# A nanobody for the N-terminal region of XerD

Our target is XerD from Clostridium, a tyrosine recombinase, one of the enzymes that cut and rejoin DNA to help separate linked chromosomes. The chain we work with may be just one domain of it.

Target, XerD: MQSNKTCPLVEQYLDYLLIIKNRSENTILEYRTDLLMFFSYIIKLRNINIVDINFEQVNLEFIKSITLQDMYSFISYCQKSLNASAGTRARKIVSIRQFWKYLKTKAHVIENNIAEELETPKLPKRIPKYLNLEESVRLLLE

The site combines helices and a loop. One helix offers T33, L36, M37, S40, Y41, K44 and L45; further along the chain, helical residues Y77, S81 and L82 join in. Between them, the loop from I48 to I53 adds nonpolar side chains and exposed backbone. It is a largely greasy surface, with a lysine, K44, in its midst.

The binder is a nanobody, a single antibody domain that binds mainly through three loops, CDR1, CDR2 and CDR3. We number both chains sequentially, not by an antibody scheme.

Starting binder: QVQLVESGGGLVQAGGSLRLSCAASGSISDAVHVGWYRQAPGKQRELVAAIYGGSKANYADSVKGRFTLSRDNAKNTVYLQMNSLKPEDTAVYYCNVVGPQQYWGQGTQVTVSS

Backbone model:
């Protein structure tokens, strides 16, 4: 039932988004899902035999240990192993970038935002159907 | 909420084959680890085969060349084909899926007689 412990830093960020930035609960759920999936990936990558995932280990020191290569490795896994679309991968990139931006610019707990260099995949050219992903992300975060 | 249901276990003679199935009750598109563990009596649960980290399926050394992990994305089902079974393969086999949450199946018994 309680197979996963909470990630305090992620929940503080999500509270900020909900209360201060007035984001929808659906948006909060999507960000939580993306971030926990990302952290699950890194935890498993570092110890593939682990039986019990505990998100309390995602503390500041753990976050500072994450590299840009870790982020691209996760996105590559989503594409190659899970068959995630370009749009889905772009949304996960947004979730990661915005969390690191928050940690630097609002929470002031990191000095370097390594996710600034994390590039968004190029979306298919179906102009009548959707906005540019970065434009969509900017709209969601304002 | 994802439930995992294993099937295909049973009693088999050494040298025989079994195919384990793990059916998920919902989408596993957010999974970052899909695979199988096993636990023999008196031993720790150990990884048998898994897809993780953007790589092809990985296998424990003790099962390489004999076991094959595959998945049917349309059915949200993961399979473990076990060939050339040995008494040492006797264990409870557990399906494991990890994403934003971790899920385990209830386990299916595999018993290999000599």

In the starting model, CDR1 places V32 against the target's M37, S40, Y41 and Y77. CDR2 rests Y52 on I48. CDR3 sets P100 against T33 and M37, while Q102 hydrogen-bonds to the backbone of V51. From the framework, Y37 reaches K44 and the loop backbone, and L47 and W104 cover I48 and V51.

All structures and effects here are expectations from a structure prediction model, not measurements, and real binding may differ. Each candidate is compared with the parent, meaning the best design so far.

## 1. N58→D/P100→S

The first candidate carries two substitutions. In CDR2, N58 has no steady contact with the target. In CDR3, P100 lies against the target's T33 and M37.

The pair is predicted to be strongly damaging, and the parent stays. The model gives no dependable placement for either new residue, so there are no new contacts to read. The acid at 58 may sit poorly near a mostly nonpolar surface, but the two changes are not separated.

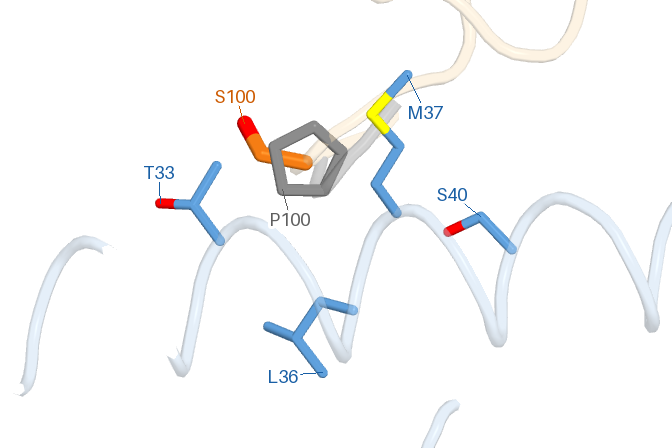
P100→S laid onto the parent's pose, near target residues T33, L36, M37 and S40; old side chain gray, new one orange, target blue. Here and below, any dashes link polar atoms that lie close in one sampled model; the text goes by what most predictions agree on, which may be fewer bonds.

## 2. Y52→V/N58→D/P100→S

This candidate repeats those two substitutions and adds a third, in CDR2: Y52, which rests on the target's I48, becomes valine.

Predicted affinity falls, and the parent is kept. Again the docked arrangement is too uncertain to interpret. Valine gives up the aromatic ring, which may cost some cover over I48, though any of the three changes could be responsible.

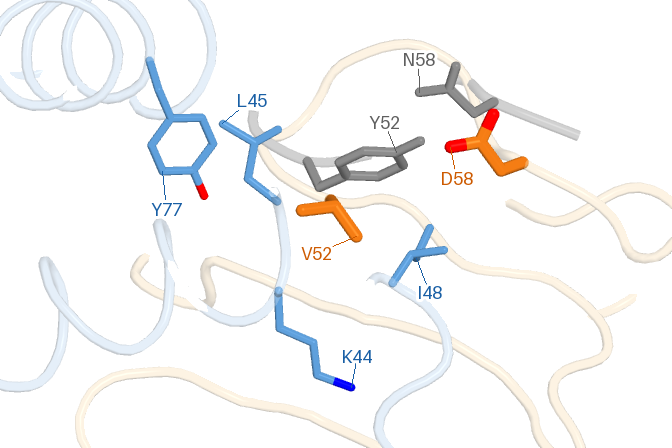
Y52→V and N58→D, with target residues K44, L45, I48 and Y77.

## 3. S55→T

Here is a single substitution in CDR2. S55 makes only slight contact with the target's S81, and threonine adds one methyl group.

The change is predicted to be deleterious, so the parent is unchanged. The model offers no reliable interface for the variant. Extra bulk at the edge of CDR2 may be unwelcome, but the contacts do not demonstrate it.

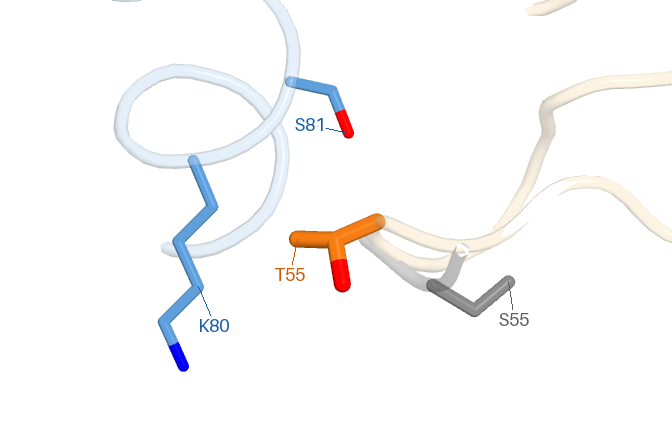
S55→T, with target residues K80 and S81.

## 4. Q101→S/Q102→W

We move to the end of CDR3. Q101 has no steady target contact; its neighbor Q102 uses its side chain to hydrogen-bond to the backbone of the target's V51.

Computed binding goes down sharply, and the parent remains. No trustworthy pose emerges. Tryptophan is far bulkier than glutamine and lacks its amide, which probably disturbs the link to V51, although Q101→S came along too.

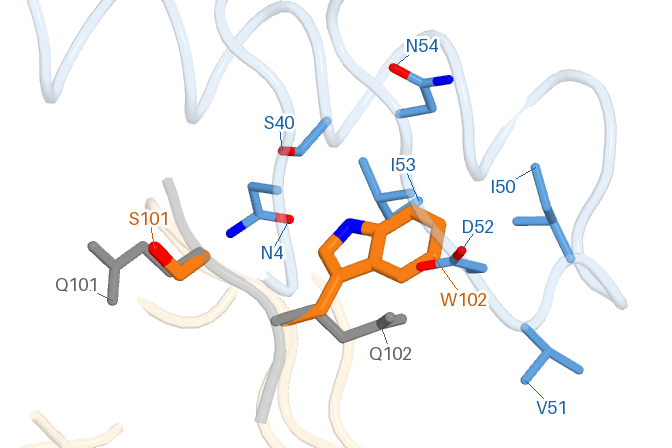
Q102→W and Q101→S laid onto the parent's pose, with target residues N4, S40, I50, V51, D52, I53 and N54.

## 5. A31→F/Q102→N

Q102 changes again, this time to asparagine, which keeps the amide on a shorter side chain. In CDR1, A31, which only grazes the target's M37, Y77 and L82, becomes phenylalanine.

The combination is predicted to be severely damaging; the parent holds. The model cannot settle the new interface. Asparagine may be too short to keep the V51 hydrogen bond, but the large ring at 31 is an equally open suspect.

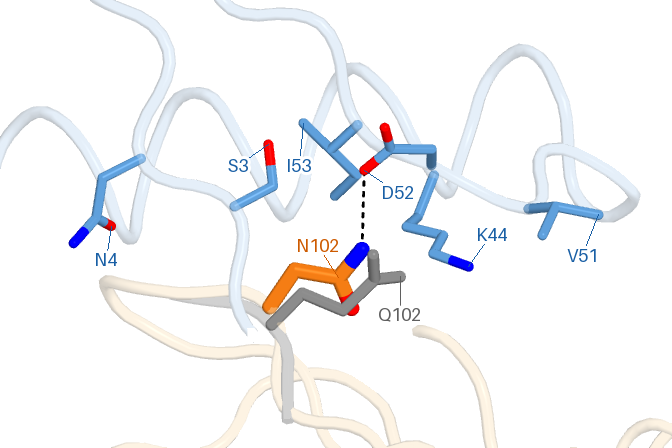
Q102→N, with target residues S3, N4, K44, V51, D52 and I53.

## 6. D30→S/P100→A

In CDR1, D30 lies against the target's M37 and forms a salt bridge with K92. In CDR3, P100 still covers T33 and M37. Both become small, uncharged residues.

Predicted affinity falls, and we keep the parent. Neither new residue has a pose we can rely on. Serine cannot replace the charge that pairs with K92, which may contribute, but the alanine's share is unknown.

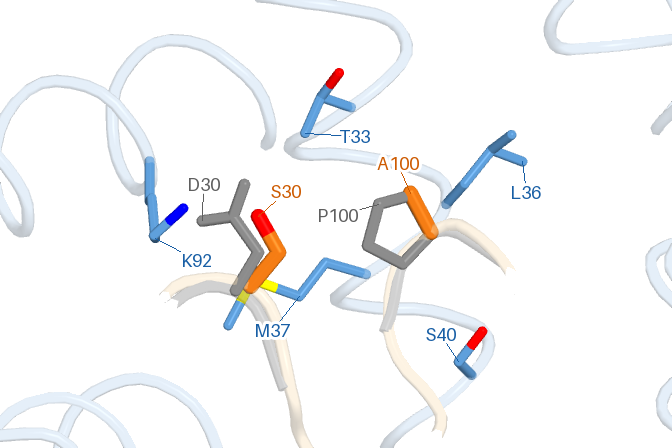
P100→A and D30→S, with target residues T33, L36, M37, S40 and K92.

## 7. Y52→F/P100→D

Two contact positions change together. Y52, on the target's I48, loses only its hydroxyl in becoming phenylalanine. P100, against T33 and M37, becomes an acid.

The pair is predicted to be highly advantageous and becomes the new parent. F52 now covers Y41, K44, L45 and I48, while D100 keeps T33 but not M37. Elsewhere, the backbones of D30 and G53 gain hydrogen bonds to Y77 and S81, and L47 reaches N49. A fully nonpolar ring probably suits the greasy patch under CDR2, yet the gain belongs to the pair.

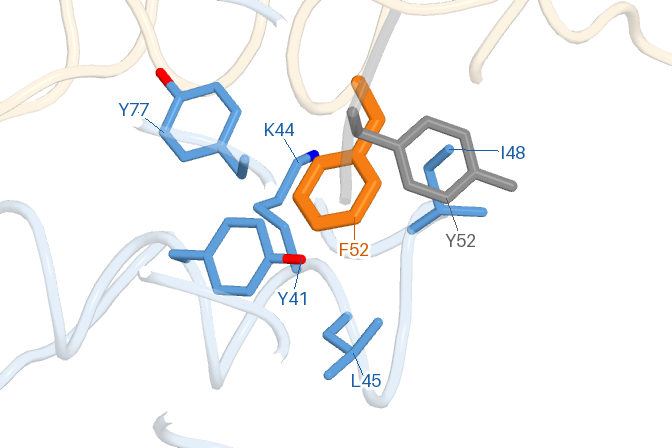
Y52→F, with target residues Y41, K44, L45, I48 and Y77.

## 8. H33→S/N58→D/D100→S

From the new parent, three positions change. H33 in CDR1 lies on the target's K44. N58 in CDR2 now touches I48. D100 in CDR3 contacts T33.

The trio is predicted to be deleterious, so the parent is not replaced. S33 still meets K44 and S100 still meets T33, but D58 loses I48. The hydrogen bonds from D30 to Y77 and from Q102 to the backbone of I53 also vanish. A charged acid is a poor partner for isoleucine, which makes D58 a plausible culprit, not a proven one.

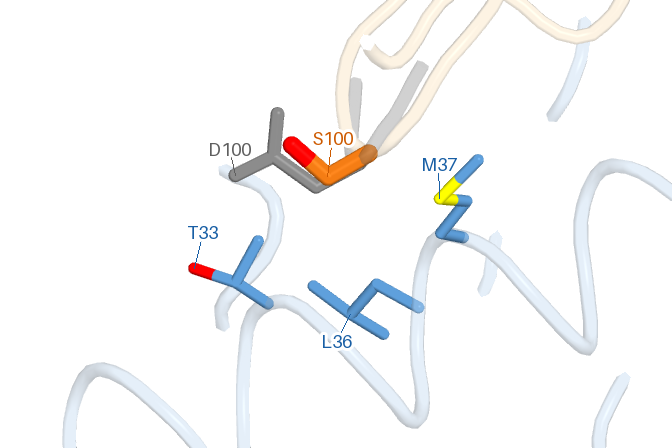
D100→S, with target residues T33, L36 and M37.

## 9. H33→S

Now H33→S stands alone. The histidine lies on the target's K44, and serine is much smaller.

This is predicted to be beneficial, and S33 is carried forward. Oddly, the visible contacts shrink: serine only brushes K44, and D30 loses its hydrogen bond to Y77. The contacts therefore don't explain the gain; relief of crowding beside the lysine is one possibility.

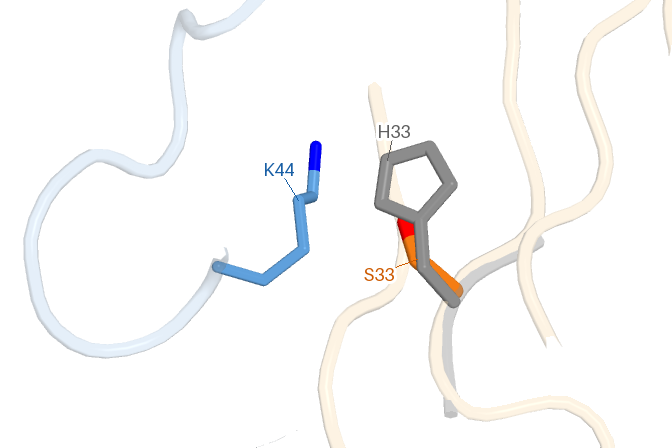
H33→S, with target residue K44.

## 10. V32→M/F52→K/G54→T

Three substitutions span two loops. V32 in CDR1 sits among the target's M37, S40, Y41 and K44. F52 in CDR2 covers Y41, K44, L45 and I48. G54, also in CDR2, lightly touches Y77 and S81.

Computed binding goes down by a large margin, leaving the parent in place. The prediction supplies no usable contacts. Lysine at 52 would bring a positive charge toward K44, a likely source of repulsion, but the three effects remain entangled.

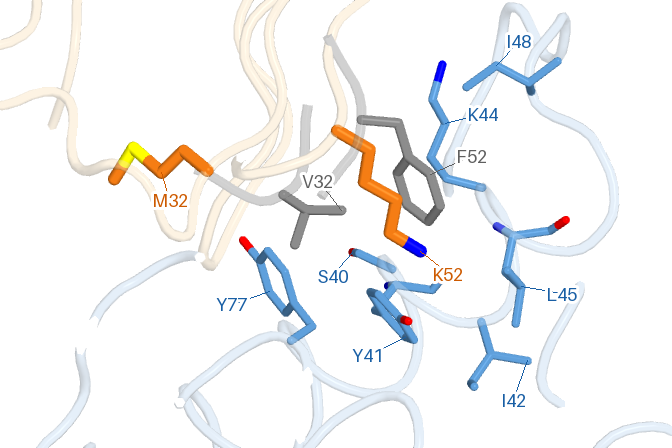
F52→K and V32→M laid onto the parent's pose, with target residues S40, Y41, I42, K44, L45, I48 and Y77.

## 11. D30→W/S33→D/G54→Y

In CDR1, D30 has only light contact with the target's M37, Y77 and L82, and S33 just meets K44. In CDR2, G54 skims Y77 and S81.

Together these changes are predicted to be profoundly damaging, and the parent survives. The binding arrangement is left unresolved. Two large aromatic side chains replacing residues with light contacts may simply crowd the interface, though no single change can be blamed.

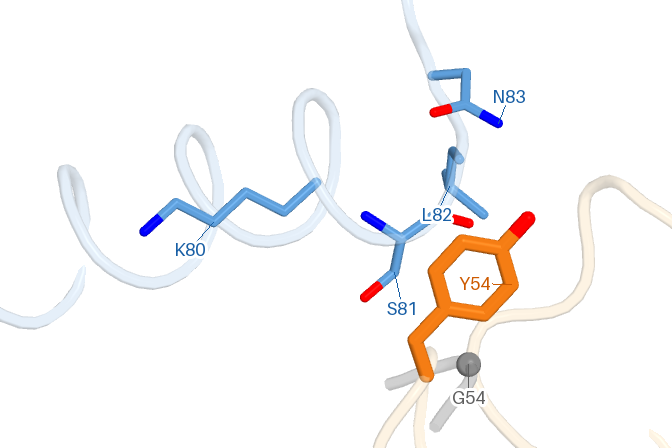
G54→Y laid onto the parent's pose, with target residues K80, S81, L82 and N83.

## 12. V32→H

This one isolates the center of CDR1. V32 sits against the target's M37, S40, Y41 and K44, and histidine replaces it.

Predicted affinity falls steeply; valine stays in the parent. No convincing pose is available for H32. Its ring is larger and more polar than valine's side chain, probably a bad match for this snug, mostly nonpolar spot.

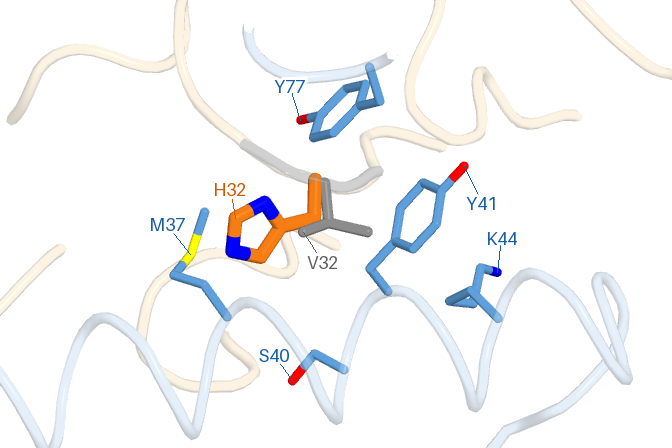
V32→H laid onto the parent's pose, with target residues M37, S40, Y41, K44 and Y77.

## 13. F52→V/S55→G/D100→S

F52 covers the target's Y41, K44, L45 and I48. S55, nearby in CDR2, has no steady contact. D100 in CDR3 lies against T33 and M37.

The trio is predicted to be advantageous, and all three substitutions enter the parent. V52 keeps all four of F52's partners, G55 remains without steady contact, and S100 adds L36 to T33 and M37. S33 settles more firmly on K44, while A50 and N58 reach I48; G53 loses its hydrogen bond to S81. Removing an acid beside L36 and M37 may help, but the credit is shared.

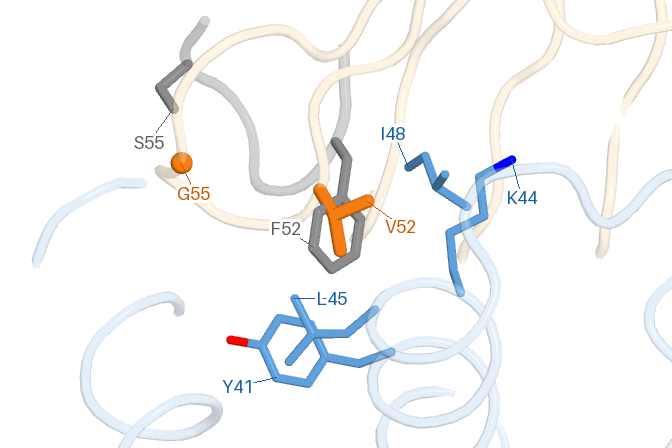
F52→V and S55→G, with target residues Y41, K44, L45 and I48.

## 14. D30→N

D30 in CDR1 now lies on the target's M37, with no salt bridge to K92. Asparagine is nearly the same size but uncharged.

The substitution is predicted to be neutral, and the parent stays as it is. N30 makes only light contact with M37 and L82. With no charged partner in the parent's contacts, losing the negative charge probably matters little.

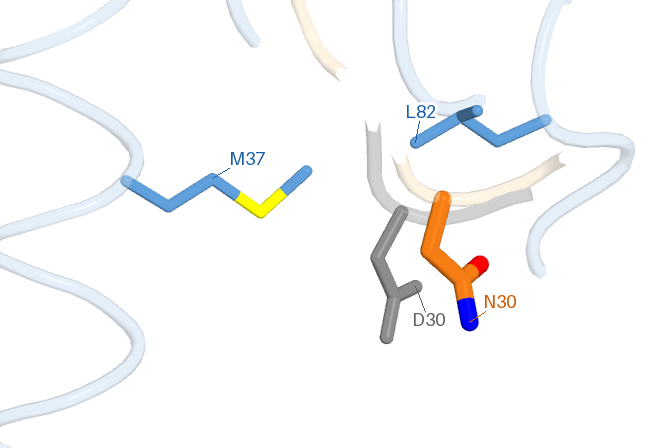
D30→N, with target residues M37 and L82.

## 15. V32→A/G53→D

V32 contacts the target's M37, S40, Y41 and Y77. In CDR2, G53 barely meets Y41 and Y77.

Computed binding goes down, so neither change is kept. A32 holds M37, S40 and Y41, with a backbone hydrogen bond to Y77, and D53 reaches L45. G54 and the framework's R71 gain hydrogen bonds as well, but A50 loses I48 and S100 loses M37. Alanine's smaller nonpolar surface may fill the site less well; D53 could equally be at fault.

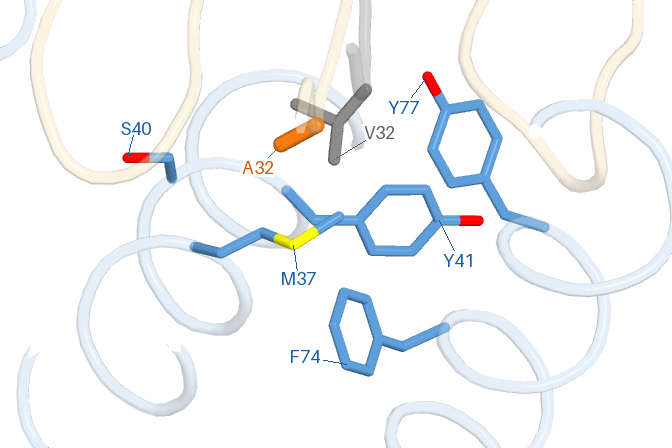
V32→A, with target residues M37, S40, Y41, F74 and Y77.

## 16. G54→D/S100→D/Q102→K

G54 lightly touches the target's Y77 and S81. S100 lies against T33, L36 and M37. Q102 hydrogen-bonds through its side chain to the backbone of V51 and I53.

The set is predicted to be extremely deleterious, and the parent is retained. The model shows no interface worth interpreting. Three new charges on a largely nonpolar site are a reasonable suspicion, without telling us which matters most.

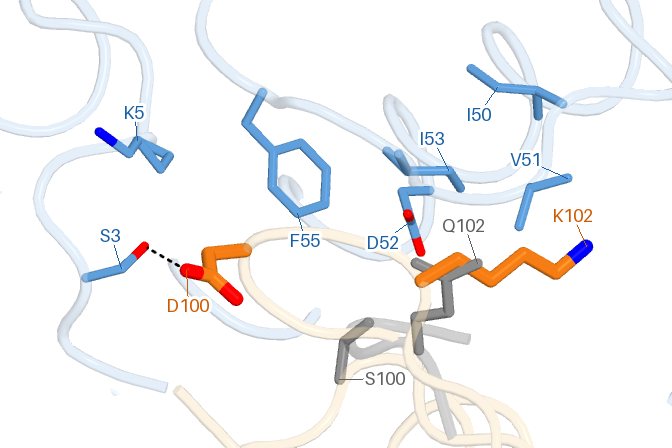
Q102→K and S100→D, with target residues S3, K5, I50, V51, D52, I53 and F55.

## 17. S33→D/G54→L

S33 lies on the target's K44, and G54 grazes Y77 and S81. The candidate puts an acid beside the lysine and a greasy side chain at the tip of CDR2.

Predicted affinity falls, and the parent stands. Yet D33 does form a salt bridge with K44, L54 covers Y77 and K80, and framework N73 hydrogen-bonds to the backbone of S81. Meanwhile Y37 loses I50 and V52 loses Y41. The new contacts may come at the expense of established nonpolar ones.

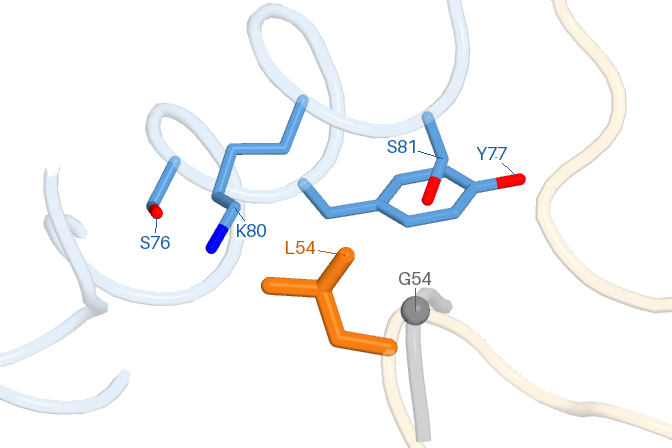
G54→L, with target residues S76, Y77, K80 and S81.

## 18. G53→K

A lone substitution in CDR2: G53, which just meets the target's Y41 and Y77, becomes lysine.

It is predicted to be severely damaging, and glycine remains. No firm placement is found for K53. A long, charged side chain probably does not fit where glycine had none.

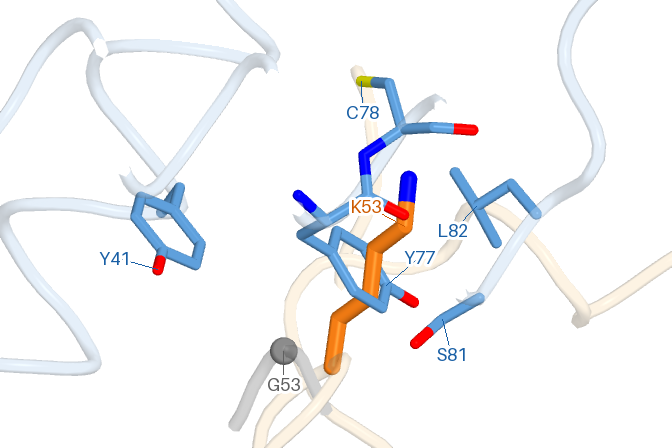
G53→K laid onto the parent's pose, with target residues Y41, Y77, C78, S81 and L82.

## The design we end with

The best design is the parent set by candidate 13. It differs from the start by H33→S, Y52→V, S55→G and P100→S, and its predicted affinity is far higher.

Final binder: QVQLVESGGGLVQAGGSLRLSCAASGSISDAVSVGWYRQAPGKQRELVAAIVGGGKANYADSVKGRFTLSRDNAKNTVYLQMNSLKPEDTAVYYCNVVGSQQYWGQGTQVTVSS

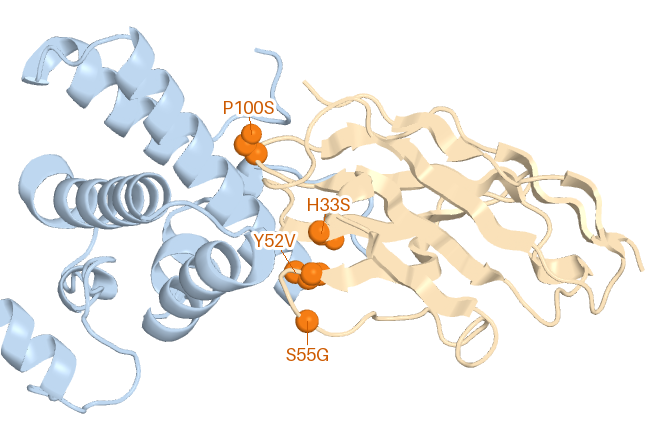
The whole final complex, target pale blue and binder pale orange, with the side chains that differ from the start as orange spheres.

## What this target wants from a binder

The predictions favor a compact, nonpolar center. Position 32 carries much of it: valine suits the site of M37, S40, Y41 and Y77, histidine alone is strongly disfavored, and methionine and alanine appear only in losing combinations.

Position 52 should also be nonpolar, covering Y41, K44, L45 and I48. Phenylalanine and valine both occur in winning sets, but valine also occurs in a losing one, so its surroundings matter. Lysine there appears only in a failed set.

Near K44, a small serine at 33 is favored over histidine. Aspartate's salt bridge does not rescue its combination, so an added charge pair is no guarantee of a gain.

At 100, serine works in the final setting, against T33, L36 and M37, but its record elsewhere is mixed, as is aspartate's. At 102, keep glutamine for its hydrogen bonds to the loop backbone; tryptophan, asparagine and lysine all sit in failed combinations.

Keep CDR2 slim. Lysine at 53 is clearly disfavored, and every replacement of G54 belongs to a losing set. Threonine at 55 is disfavored, while glycine is accepted within a winning trio. Leave N58 alone too: aspartate there accompanies three losses, though never by itself. Position 30 is more forgiving, at least toward asparagine.

In short, the predictions favor small and nonpolar residues at the center, an amide reaching the loop backbone, and caution with bulk or charge.